# Fitting a minibinder to the edge of ribonuclease VapC

The surface that the binder covered on the bacterial ribonuclease VapC lay mostly near the target's C-terminus: an exposed strand, the loop leading into it and a short neighbouring helix, in a region rich in arginine.

Target: MTLFVDTTVWYAAADSADRSNARAREILSAGDRLVTTDHVLVECWTLLRARIHRAAAETFWDGLRGGIARIESVGVADLHAAWAIGRAFQHQDFPIVNRTSFAVMERLGVERVASFDNGFAIYRYGPRRARAFRVVR

Starting binder, 91 residues: MSKEEYLEKVKELLREIGFPNAEVLEFSIKREPDRVRAYIKIRDPDDNNTIYEGLFTFKNGEIIEHTVWQEGEGSEDNMEELAEILASDDN

Folding the sequences together gives this model.
Amino acid sequence: MTLFVDTTVWYAAADSADRSNARAREILSAGDRLVTTDHVLVECWTLLRARIHRAAAETFWDGLRGGIARIESVGVADLHAAWAIGRAFQHQDFPIVNRTSFAVMERLGVERVASFDNGFAIYRYGPRRARAFRVVR
Amino acid sequence: MSKEEYLEKVKELLREIGFPNAEVLEFSIKREPDRVRAYIKIRDPDDNNTIYEGLFTFKNGEIIEHTVWQEGEGSEDNMEELAEILASDDN
């Protein structure tokens, strides 16, 4: 099955000191077809460089270049949808990468997400905003 | 873990993901060799008493997968899974 992977899972899998390292690695190795975005790539790389060192960030990027996940580009239509999500959820503090992830997931029809960020469980979409993602954590 | 302990973990997660005042209407589990699956139905007084349904998967006592949807809006896969849980004699 297809599984969207957000920054929190990529980061945890790349940082051997992370409390969720083992769980993140288990999620990523469970046999799903992995998808993420270029926005998530940039965010995770930046965090790894800042919190560990450049080599950790480069190793993460090398893994993605090796094809462990499909990297979906965030396009202009996704940016517009992400802006609209922010207007629709004014009382939620969804960061921009969360919102572009929601937009890409909706465009691709991907309903499953690996994330430790509760924002993916809070977000609602579809007609009457009655649909929610299936969260793997 | 007891059925009641599973329910408390589900309620804790529901509070974190937007259902802090939900009333539990139904709760069922299905025990399997490597996991426990749970179904819940709740009423949300903070959302005009809207009825929601949810599915939760436990491994080693921790929720590792979950989803929640408004009653009547479940996917085919969600509806199939809840039927399997409701058919269980673990309740």

The binder laid its fourth strand along that edge, with I64 and H66 making backbone hydrogen bonds to target R137 and V135. Binder E65 and E81 formed salt bridges with target R134, and E73 with target R128, while I17, on the binder's first helix, rested against target N118 and A121.

Nothing here was measured: the structures were computed, and each swap's effect was inferred from the predicted interface. Every trial altered the best binder so far, the template, and was compared with it.

## Trial 1: L13F+I17T

The L13F+I17T variant was predicted to bind the target about as well as the template. In the first helix, L13 had only grazed target R137, whereas phenylalanine reached A121, and T17 kept isoleucine's contacts with target N118 and A121. The extra packing brought no evident benefit, and the starting design remained the template.

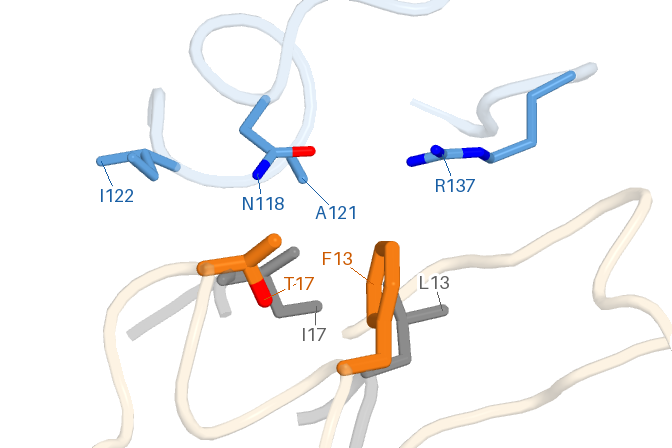
L13F and I17T near target N118, A121, I122 and R137, with old side chains gray, new ones orange and target residues blue. Here and below, any dashes link polar atoms that lie close in one sampled model; the text goes by what most predictions agree on, which may be fewer bonds.

## Trial 2: F19Y+E65D

The way I read the prediction, F19Y+E65D was a non-event for binding. The loop residue at 19 lost its faint contact with target R124. The shorter D65 packed less against target R134 but kept the salt bridge, so either acid seemed to serve. Neither swap was kept.

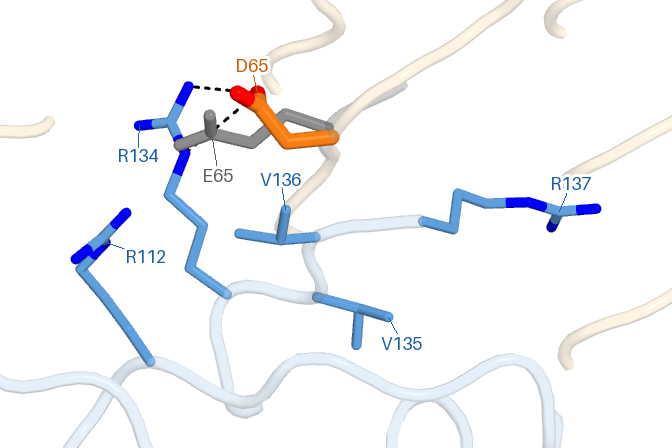
E65D beside target R112 and R134 through R137.

## Trial 3: L55E+H66T

In the L55E+H66T variant, the modelled interaction was greatly weakened. E55, on the third strand, turned a marginal contact with target R134 into a salt bridge. T66 kept the backbone bond to target V135 but lost histidine's packing against it. I suspect that loss mattered, though an acid at 55 may have had its own cost.

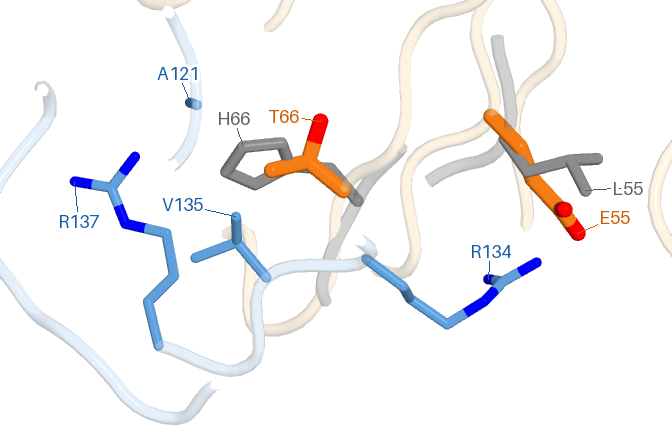
L55E and H66T with target A121, R134, V135 and R137.

## Trial 4: I64T+H66Y

I64T+H66Y was predicted to be about as good a binder as the template. T64 preserved isoleucine's contact with target R23 and its backbone bond to R137. Y66 covered target V135 and extended to A121, suggesting that another flat ring could replace histidine. Binder K59 lost its salt bridge to target E26, and the template stayed unchanged.

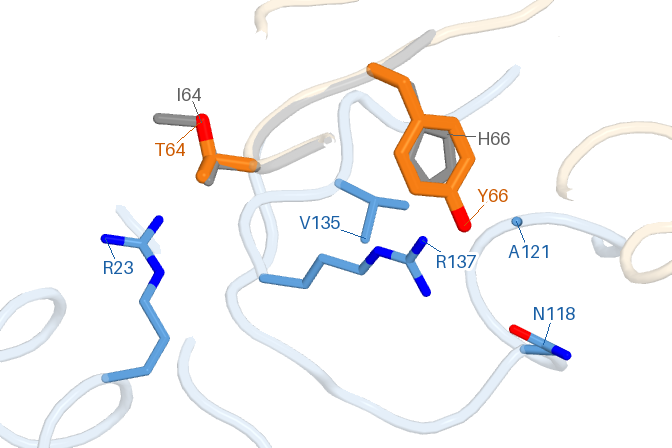
I64T and H66Y among target R23, N118, A121, V135 and R137.

## Trial 5: E16T+E81N

As I see it, E16T+E81N was a large loss for predicted binding. Position 16 merely brushed target N118 and I122 before and after. On the second helix, neutral N81 gave up the salt bridge to target R134, and binder E65 also stopped packing against that arginine. The missing charge was the likelier cause.

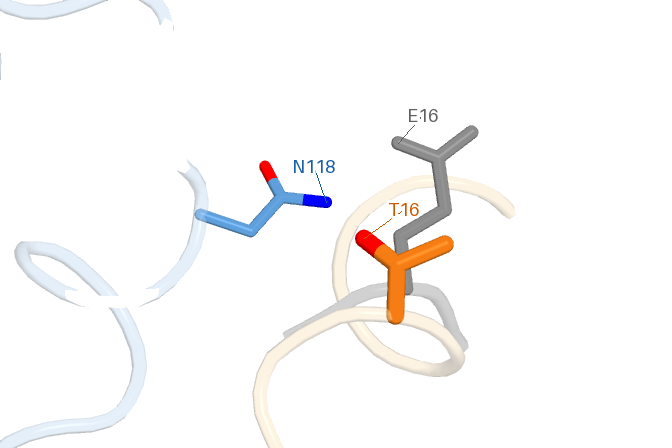
E16T next to target N118.

## Trial 6: F19Y+K59E

With F19Y+K59E, the computed interaction was roughly preserved. This time Y19 hydrogen-bonded to target R124, while E59, on the third strand, replaced a salt bridge to target E26 with like charges close together. Either the effects cancelled or both were minor. Neither swap was carried forward.

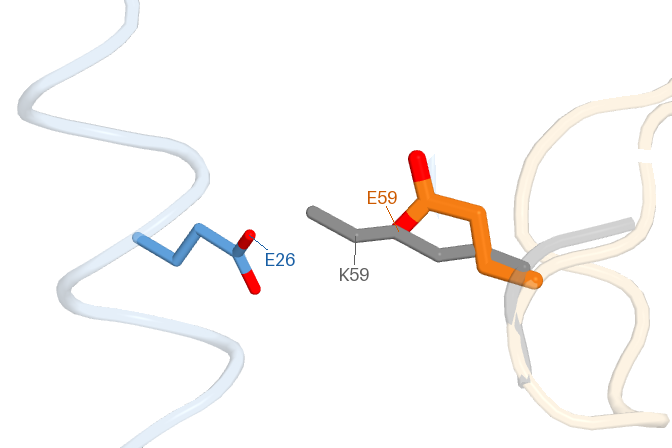
K59E facing target E26.

## Trial 7: E65L+E73D

The E65L+E73D variant was predicted to bind far worse than the template. Leucine still lay against target R134 and V136 but could not form a salt bridge. D73, in the loop after the fourth strand, retained its contacts with target R128 and A130. That pointed toward the lost charge at 65, without isolating it.

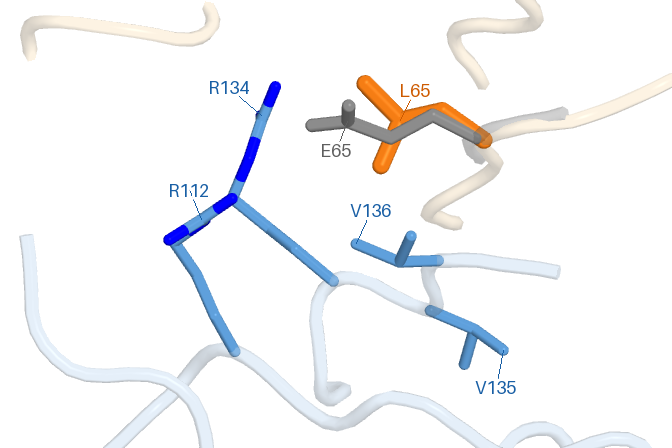
E65L against target R112, R134, V135 and V136.

## Trial 8: I64T+D77E

To my eye, I64T+D77E made little difference to predicted binding. T64 again kept isoleucine's contacts. On the second helix, D77 had had no steady partner, and the longer glutamate approached the like-charged target E111. Binder E65 gained a salt bridge to target R112 while K59 lost its own to E26. The template stood.

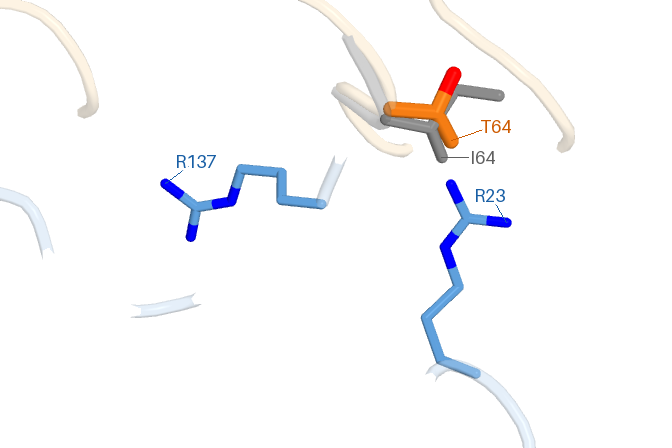
I64T with target R23 and R137.

## Trial 9: L13I+E65R

In the L13I+E65R variant, the predicted interaction was drastically weakened. The binder could not be placed reliably, so there were no new contacts to read. Position 13 had been peripheral, and I would infer that a positive charge at 65, where an acid had paired with target R134, was the greater problem.

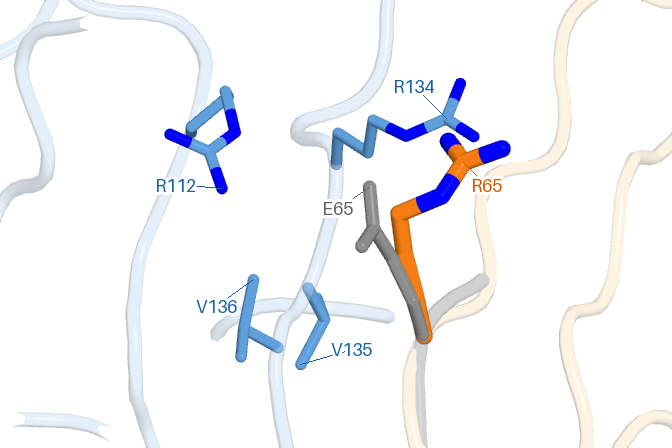
E65R, laid onto the earlier design's pose, near target R112, R134, V135 and V136.

## Trial 10: I64T+Q70I

I64T+Q70I was predicted to be a better binder than the template. Like glutamine, I70 touched target A130, but it added a backbone hydrogen bond to that residue, perhaps because a hydrophobic side chain settled the strand's end. T64 kept its usual contacts, while binder K59 lost its bridge to target E26 and E65 its packing against R134.

Since I64T had appeared in earlier ties, I leaned toward Q70I as the cause, although it was never tested alone. Both swaps entered the template.

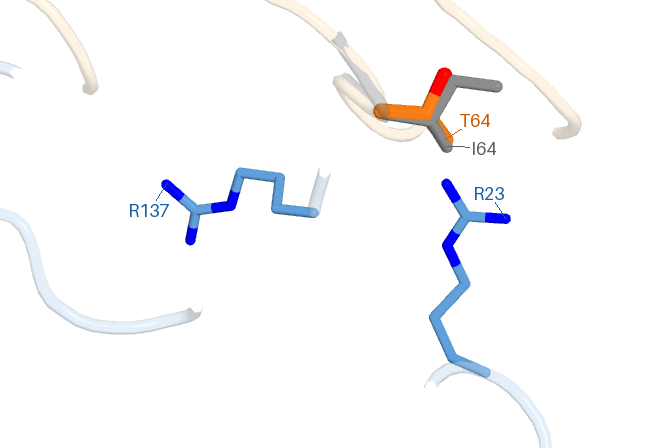
I64T between target R23 and R137.

## Trial 11: E65D+H66I

The way I read the model, E65D+H66I was a heavy loss for binding. D65 still paired with target R134, though it no longer touched V136. I66 kept its backbone bond, but its side chain left target V135 for R137. With E65D tolerated earlier, suspicion fell on isoleucine, which is β-branched like the threonine of trial 3.

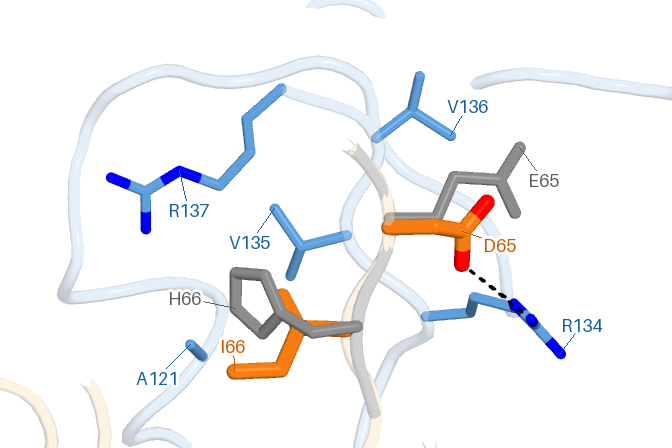
E65D and H66I with target A121 and R134 through R137.

## Trial 12: L13W+H66I

With L13W+H66I, the modelled interaction was much weaker. Tryptophan reached target A121, which leucine had not, and binder I17 shifted from A121 to target I122. I66 again forfeited the packing against target V135. The bulky W13 may have contributed, but the recurring pattern implicated position 66.

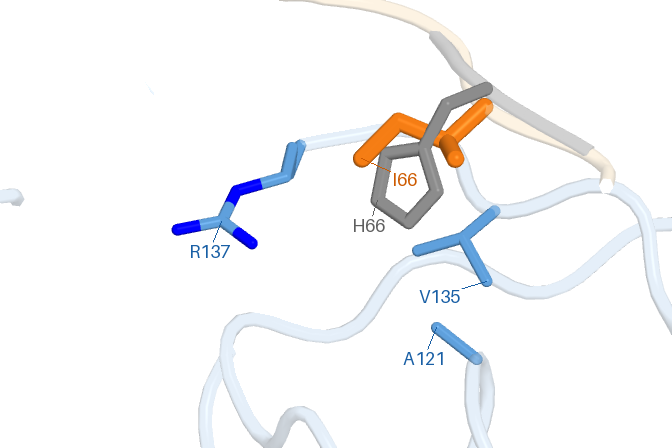
H66I near target A121, V135 and R137.

## Trial 13: I70M+S75G

The I70M+S75G variant was predicted to bind better than the template. M70 kept both the packing and the backbone bond to target A130, and G75 dropped serine's glancing contact with target E111. Elsewhere, the backbone of binder V68 gained a hydrogen bond to target R124, and N78 regained one to R134.

A flexible methionine or a more pliable loop may have let the strand seat better, but their contributions could not be separated. Both swaps were carried forward.

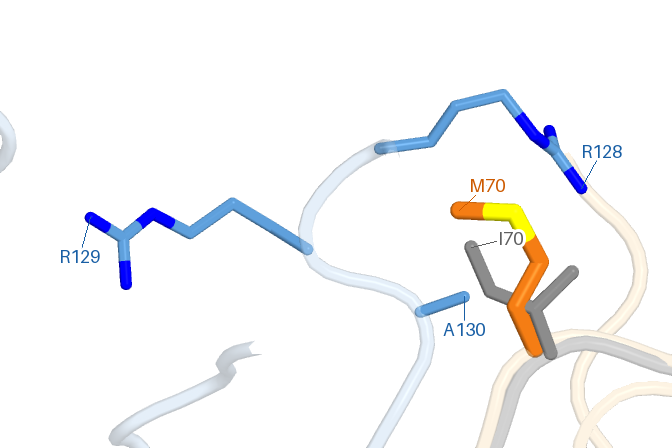
I70M beside target R128, R129 and A130.

## Trial 14: H66K+E73R

As I see it, H66K+E73R was a large loss for predicted binding. K66 still covered target V135, reached A121 and hydrogen-bonded to N118, but brought positive charge close to R137. R73 replaced the salt bridge to target R128 with another like-charge encounter, and binder V68 lost its bond to R124. Repulsion at either site was plausible.

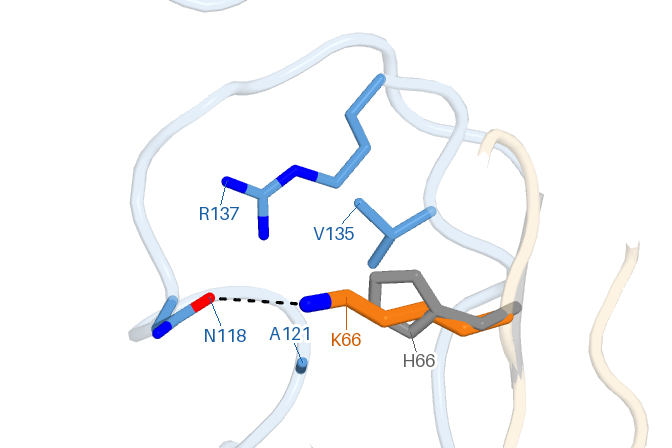
H66K among target N118, A121, V135 and R137.

## Trial 15: L55F+I63K

In the L55F+I63K variant, the computed interaction was severely weakened. No trustworthy pose emerged. L55 and I63, on the third and fourth strands, had only skimmed target R134 and R137, respectively, so their contacts explained little. Lysine near an arginine, or disturbed packing within the binder, might have been responsible.

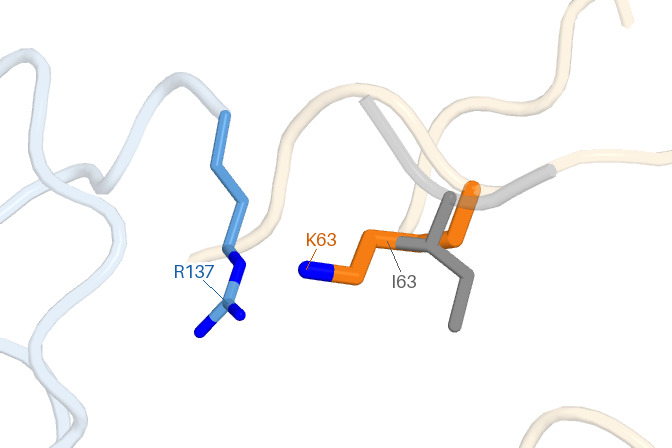
I63K near target R137.

## Trial 16: F19V+E65F

F19V+E65F was predicted to be a worse binder than the template. Binder F19 and Y52 had by now settled against target R124, and both contacts vanished in this variant. F65 lay against target R134 without a salt bridge, and binder D77 drew near the like-charged target E111. Losing either the ring at 19 or the acid at 65 could have accounted for it.

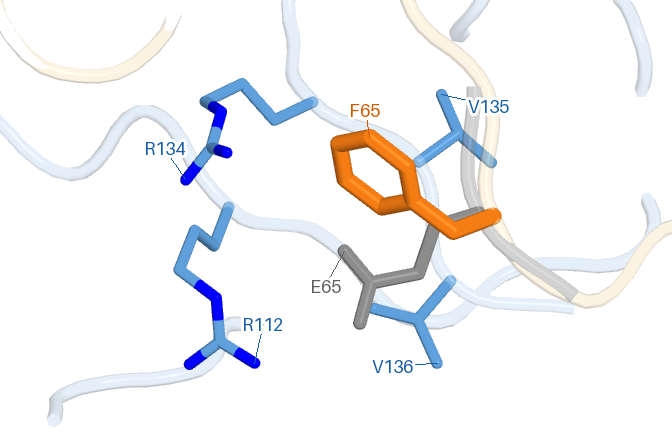
E65F against target R112, R134, V135 and V136.

## Trial 17: F19W+M70Q

To my eye, F19W+M70Q was a steep loss for modelled binding. Tryptophan maintained the contact with target R124, although binder Y52 lost it. Restoring glutamine at 70 removed the backbone bond to target A130 and most of the packing there. That fitted a preference for a hydrophobic residue at 70, though W19 could have shared the blame.

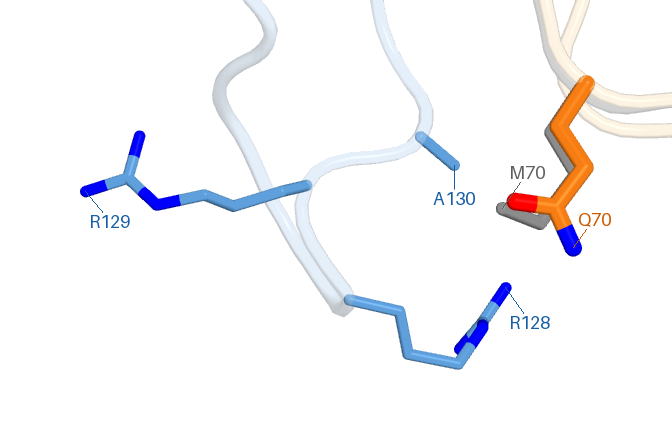
M70Q beside target R128, R129 and A130.

## Trial 18: E73D+E81S

With E73D+E81S, the predicted interaction was weakened. D73 again preserved glutamate's contacts with target R128 and A130, whereas S81 lost the salt bridge to R134. Binder E65 regained packing against that arginine, and Y52 left target R124. As in trial 5, removing the acid at 81 seemed the likelier cause.

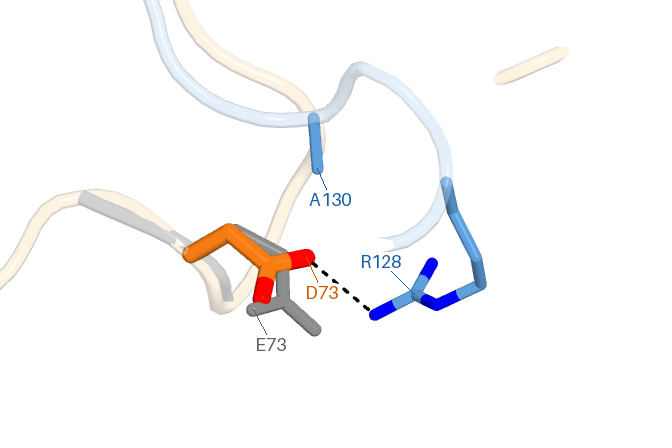
E73D with target R128 and A130.

## The resulting binder

The best design came from trial 13 and carried I64T+Q70M+S75G relative to the start. It was predicted to bind far better than the starting design, with a confidently modelled interface.

Final binder: MSKEEYLEKVKELLREIGFPNAEVLEFSIKREPDRVRAYIKIRDPDDNNTIYEGLFTFKNGEITEHTVWMEGEGGEDNMEELAEILASDDN

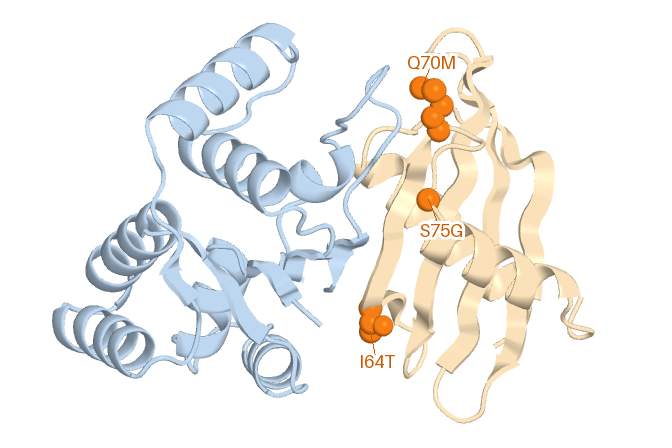
The whole final complex, with the target pale blue, the binder pale orange and side chains that differ from the start as orange spheres.

## What this target wants

The predictions favored a binder strand held by backbone hydrogen bonds from positions 64, 66, 67 and 70 to target R137, V135, F133 and A130, with V68 bonding to R124. Position 64 accepted isoleucine or threonine. Position 66 did best with a ring, histidine or tyrosine, over target V135, and position 70 with a hydrophobic side chain, methionine or isoleucine, against A130.

Around that strand, they favored acids at binder 65 and 81 for target R134, supported by N78, and an acid at 73 for R128. In the final model, binder F19 and Y52 lay against target R124 and I17 against N118 and A121, though these contacts were less clearly essential.

Because swaps came in pairs, the cautions are inferences. The predictions argued against removing those acids, placing β-branched residues at 66, returning to glutamine at 70, or bringing lysine or arginine up to the target's arginines.